# Fitting a helical minibinder to the I9 domain of SBT2.2

A surface that mixes aromatic, aliphatic and charged side chains poses a chemical problem: a binder must cover the nonpolar groups without burying charges unpaired. Here that surface belonged to the Inhibitor I9 domain of the *Arabidopsis thaliana* subtilisin-like protease SBT2.2.

Target sequence: VYIVTLRQASSLHLFQQEAEEVKRVRDQSKHGDTSKFTRPKLQPRNISRSRYWRSRRSAIAQAHDSLLRNALKGEKYIKLYSFHYLINGFAVFVSSQQAETLSRRREVANIVLDFSVRTA

Starting 92-residue minibinder: SKKLTLEEAEKAMEKAFKLIEKMAKNDTPEAREEFIDFMADVIKGLRDSDLPNKEEIIKNMEKFLRYEFILIVELDDDEIDEIWDKIYEKAN

Computed backbone of the complex, before any changes:
Amino acid sequence: VYIVTLRQASSLHLFQQEAEEVKRVRDQSKHGDTSKFTRPKLQPRNISRSRYWRSRRSAIAQAHDSLLRNALKGEKYIKLYSFHYLINGFAVFVSSQQAETLSRRREVANIVLDFSVRTA
Amino acid sequence: SKKLTLEEAEKAMEKAFKLIEKMAKNDTPEAREEFIDFMADVIKGLRDSDLPNKEEIIKNMEKFLRYEFILIVELDDDEIDEIWDKIYEKAN
């Protein structure tokens, strides 16, 4: 089993960028250096986090399925899990040659063997 | 000390959100300690894992969860630093 990491940002990475902007403006406001600043329209507290994360997961998983289908056209593989929080990537059961084929895709940042699944 | 898989680490983020939401509703020493204990176990499990990017994953978990404290618990940097210092002390 291989862990395939993609170059595109994970859901948490994108959220973190929004949160950093909110913190920056809040910190400037506390120091009294924001007389002309307005609060940014970043993530409001009333957004449903479970709906937000489900939408992100679904979009990312569809992109993973498309990548596998396009790179390994007509070949057998088993996608075990799509990661979206901590990384943008997936766990896949493929041959070493199929892993090499995936590694040549420009979307792929890294591929490593997942030892935690090999001992099943 | 249980080795964590990446899937388990992703699921751990969901529980971390729930524990932070609990603190947002009622920020008590008990709620903070529950979060600290949980995250210390998660970090231990990642450090014991064979994942090649485990240190980057730990850094990203901290970065994200610090901003959750900012956004929904509204803690200042000193309070967040104290929580994370305790997490790393327990994970050590």

All structures and binding outcomes here were computed, not measured. Each mutant was made from, and compared with, the working design, meaning the best binder so far.

## Mutant 1

E7->L and E10->Y altered binder helix 1. E7 had touched target Y81, while E10 lay against target F83 and Y85 and hydrogen-bonded to the nearby backbone. Predicted affinity increased, and this became the working design.

In a shifted pose, Y10 met target I3, F83, L86 and I87. L7 touched target F83, and its backbone hydrogen-bonded to target D114. Covering this nonpolar patch probably outweighed the lost hydrogen bonds, although neither replacement was tested alone.

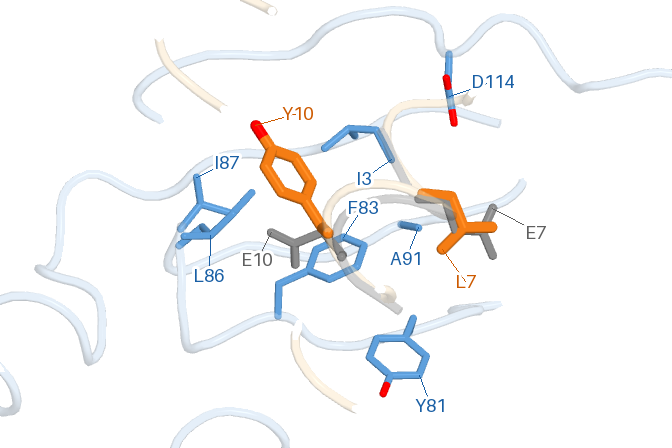
E7->L and E10->Y (old side chains gray, new orange) near target I3, F83 and I87 (blue), with the old binder superimposed on the new pose. In every panel, a dashed line is a polar contact in that particular model; the text counts only contacts that most of the models share.

## Mutant 2

Y10->V was combined with F64->L and I70->W in helix 3. Y10 had covered the nonpolar patch, F64 target L12, F15 and Y85, and I70 target V22. The mutant was a far poorer predicted binder and was discarded.

No reliable pose emerged. Shrinking two aromatics may have left cavities, or tryptophan may have been too bulky.

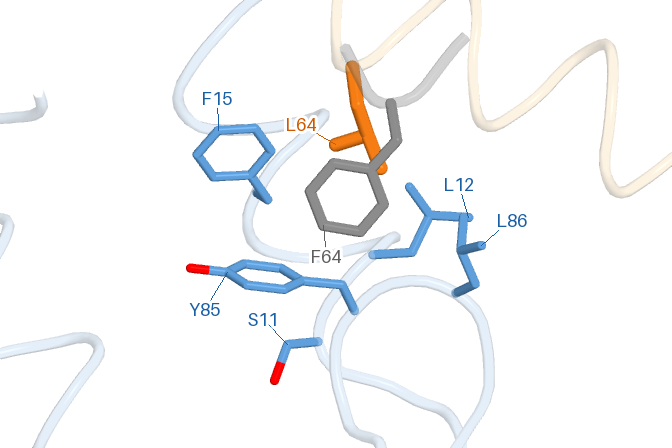
F64->L near target L12, F15 and Y85.

## Mutant 3

Y10->E, K11->L and E55->D changed the tyrosine on the patch, a lysine against target Y81, and a helix 3 residue without steady target contact. The set was computed to be unfavorable and was dropped.

E10 regained its hydrogen bonds to the target backbone, L11 still touched Y81, and D55 stayed uninvolved. The pose shifted, and binder positions 6 and 10 left target I3, plausibly explaining the decline.

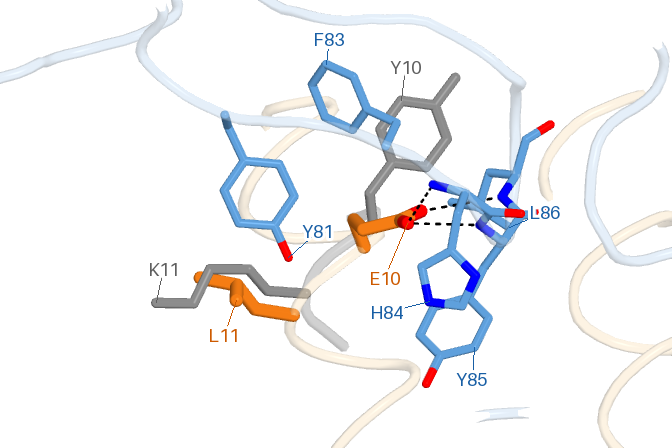
Y10->E and K11->L near target Y81, F83 and Y85, with the old binder superimposed on the new pose.

## Mutant 4

F17->Y added a hydroxyl to a helix 1 ring that had touched target F15 and Y85. Predicted affinity increased greatly, giving a new working design.

Y17 rested against target W53 and Y85 and hydrogen-bonded to W53, which binder F64 now also reached. Tyrosine probably suited this spot by offering both aromatic surface and a partner for the indole NH.

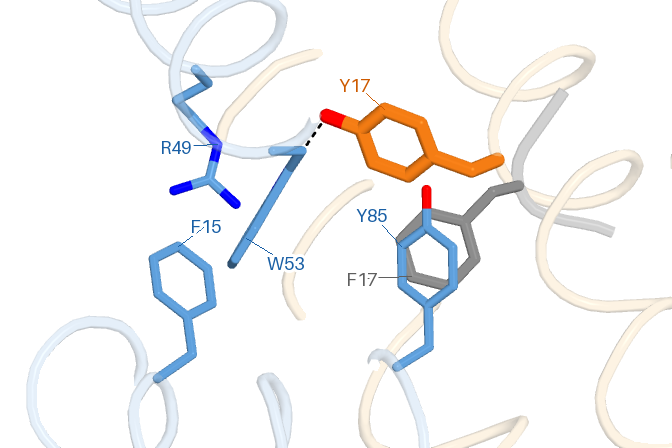
F17->Y near target F15, W53 and Y85.

## Mutant 5

Y10->E, on the nonpolar patch, accompanied E68->S in helix 3, where glutamate had formed a salt bridge with target R49. The pair was expected to reduce affinity sharply and was not kept.

The pose moved, position 10 lost target I3 and I87, and S68 only grazed target F15. Lost packing and lost charge pairing may both have contributed.

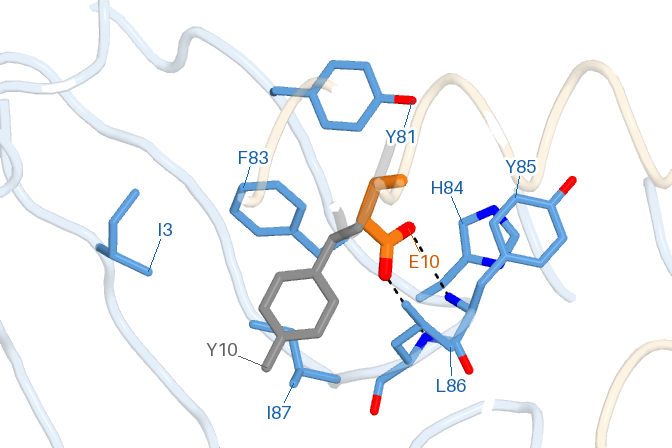
Y10->E near target I3, F83 and I87.

## Mutant 6

Y10->E was next joined by E14->D and F64->Q. Y10 had covered the patch, E14 in helix 1 had paired with target R57, and F64 had contacted target S11, L12, W53 and Y85. Predicted affinity decreased steeply, so the working design stood.

The pose shifted, but D14 retained the salt bridge. Q64 lay against target L12, F15 and W53. Putting polar groups on nonpolar surfaces at positions 10 and 64 was probably costly.

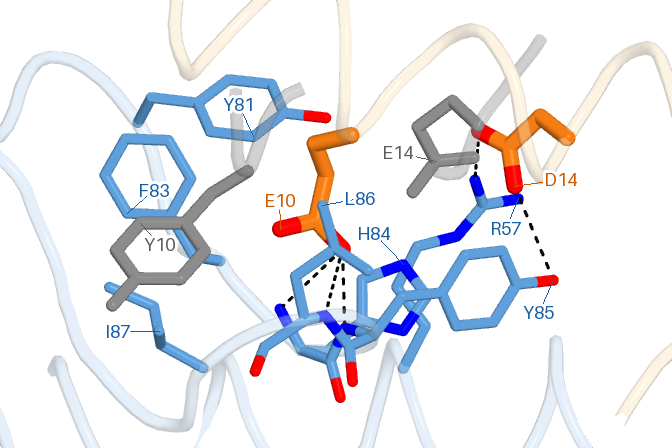
Y10->E and E14->D near target R57, F83 and Y85.

## Mutant 7

D41->H changed a helix 2 residue lacking steady target contact, and Y67->F a helix 3 ring touching target L12 and A19. This poorer predicted binder was set aside.

H41 found no lasting partner, while F67 contacted target A19 and E20. Losing a hydroxyl near a carboxylate may have hurt, though an indirect effect of H41 remained possible.

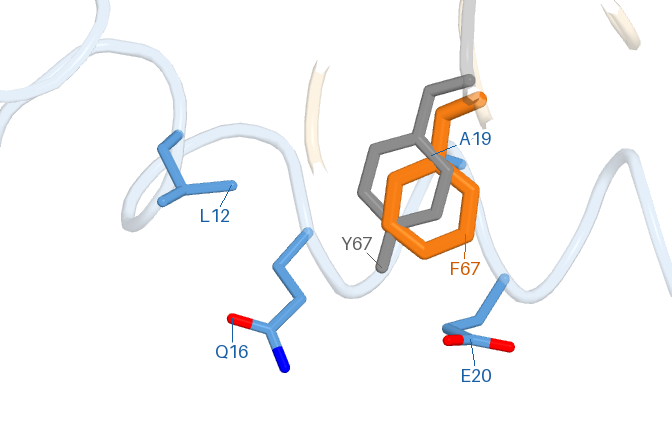
Y67->F near target L12, A19 and E20.

## Mutant 8

Y10->E and M13->F altered successive turns of helix 1, where Y10 had covered the patch and M13 target Y85 and L86. The combination was computed to be strongly unfavorable and was rejected.

The binder could not be placed with confidence. A rigid ring replacing flexible methionine may have compounded the loss of tyrosine.

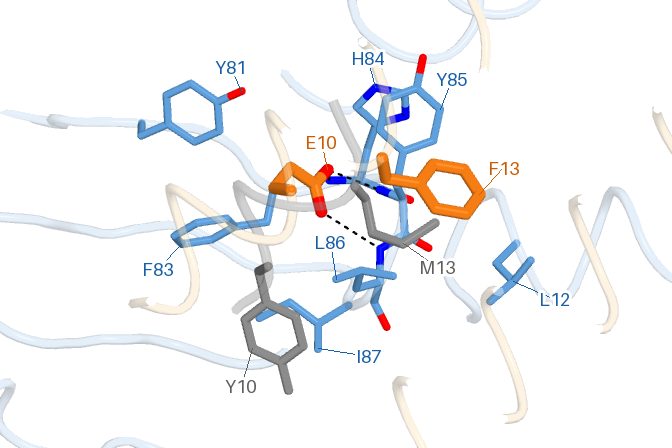
Y10->E and M13->F near target F83, Y85 and L86.

## Mutant 9

M13->D came with two loop replacements, L51->N and E74->D. M13 had touched target Y85 and L86, E74 target K41, and L51 no target residue consistently. Predicted affinity decreased greatly, and none was retained.

Without a dependable pose the cause was uncertain, but pressing a carboxylate against target L86 would probably carry a desolvation penalty.

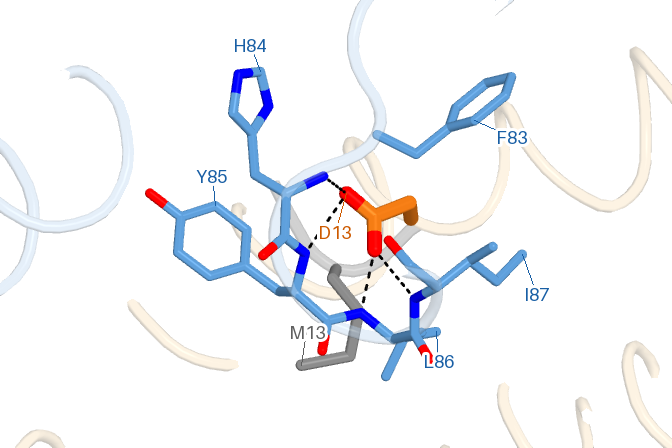
M13->D near target Y85 and L86.

## Mutant 10

E74->W alone replaced the loop glutamate beside target K41. It was expected to reduce affinity slightly and was not adopted.

W74 reached target P40 and R45, but binder M61 lost target L86 and binder F64 lost target W53. The peripheral gains apparently did not repay the central losses.

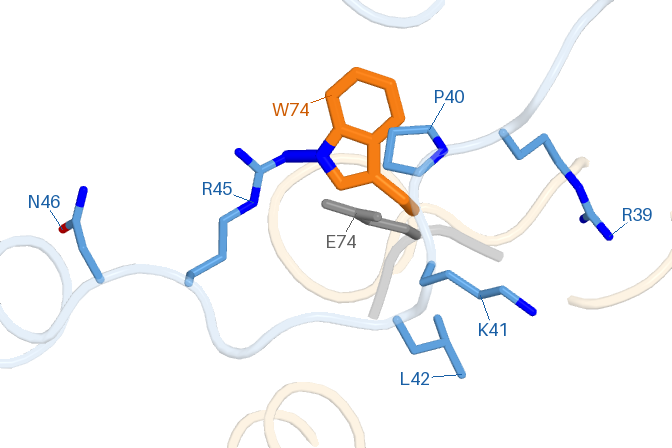
E74->W near target P40, K41 and R45.

## Mutant 11

E14->P, Y17->M and Y67->D were made together. E14 had paired with target R57 and touched Y81 and Y85; Y17 had hydrogen-bonded to target W53; Y67 had touched target L12 and A19. The result was a slightly better predicted binder and became the working design.

P14 still touched target Y85, M17 target W53 and Y85, and D67 target A19. Binder K63 gained hydrogen bonds to target H13 and Q16, perhaps offsetting the lost salt bridge and hydrogen bond. The contacts did not reveal which replacement helped.

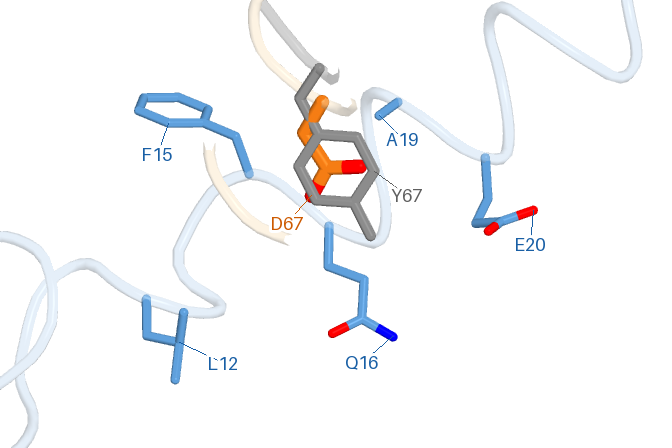
Y67->D near target L12, Q16 and A19.

## Mutant 12

D67->V and I70->Y changed helix 3, where D67 had touched target A19, and I70 target A19, V22 and K23. Predicted affinity decreased, leaving the working design unchanged.

V67 stayed on target A19, while Y70 left it and lay along V22, K23 and R26. Binder K63 lost its hydrogen bond to target H13, possibly contributing to the decline.

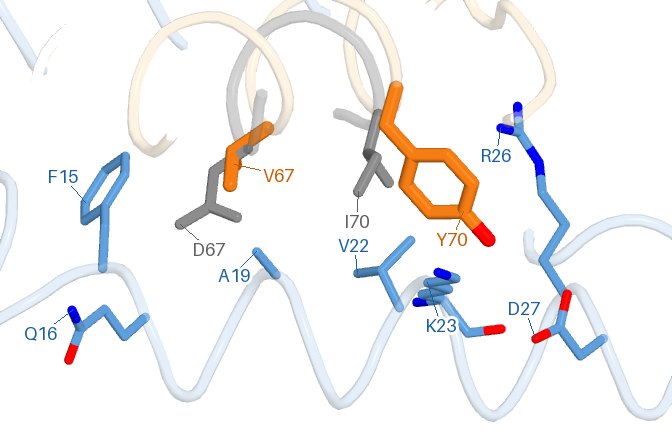
D67->V and I70->Y near target A19, V22, K23 and R26.

## Mutant 13

F64->G and I72->D replaced helix 3 residues that had contacted the target around L12 and W53, and at R49, respectively. The pair was computed to be highly unfavorable and was discarded.

G64 offered only a backbone hydrogen bond to target Y85, and D72 formed a salt bridge with target R49. These probably could not compensate for the missing ring and glycine's tendency to destabilize helices.

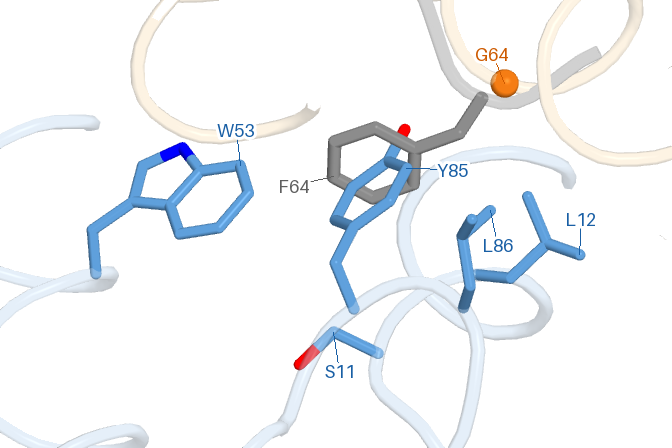
F64->G near target L12, W53 and Y85.

## Mutant 14

P14->L, I72->Q and E74->D changed residues that had touched target Y85, R49 and, faintly, R26, respectively. This was a much poorer predicted binder, and the working design was retained.

No trustworthy complex was obtained, so contacts could not explain the loss.

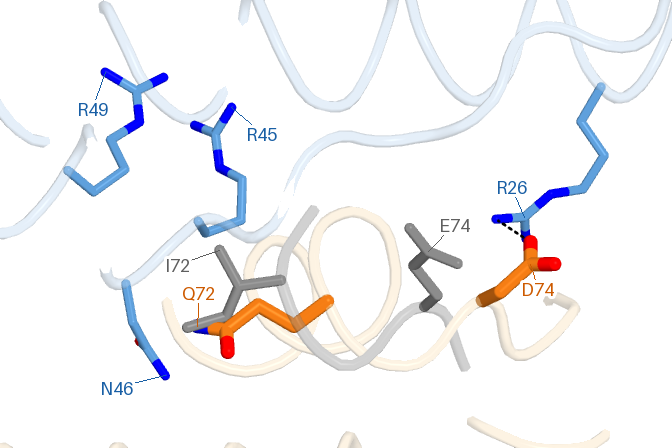
I72->Q and E74->D near target R26 and R49.

## What the target wants from a binder

Mutant 11 was best overall and a far better predicted binder than the start, from which it differed at L7, Y10, P14, M17 and D67.

Final sequence: SKKLTLLEAYKAMPKAMKLIEKMAKNDTPEAREEFIDFMADVIKGLRDSDLPNKEEIIKNMEKFLRDEFILIVELDDDEIDEIWDKIYEKAN

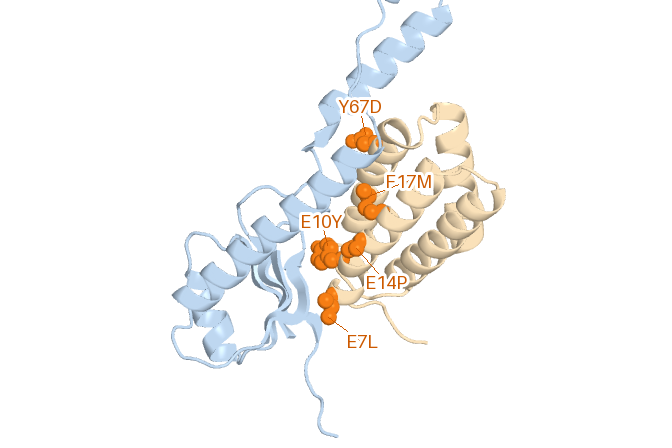
The final complex, with the target pale blue, the binder pale orange and side chains differing from the start as orange spheres.

In binder helix 1, the predictions favored L7 together with aromatic Y10 over the target patch around F83, and M13 against target Y85 and L86. Beside target W53, tyrosine at position 17 clearly surpassed phenylalanine, although methionine also served in combination.

In helix 3, they favored aromatic F64 against target L12 and W53, aliphatic I70 against target V22 and, tentatively, a polar residue at 67. The best design also paired acidic E68, D76 and D77 with target R49, K30 and K23, respectively.

The predictions argued against acidic residues at binder positions 10 and 13, smaller or polar residues at 64, and bulky rings at 70, though each of these warnings came from mutants with several replacements.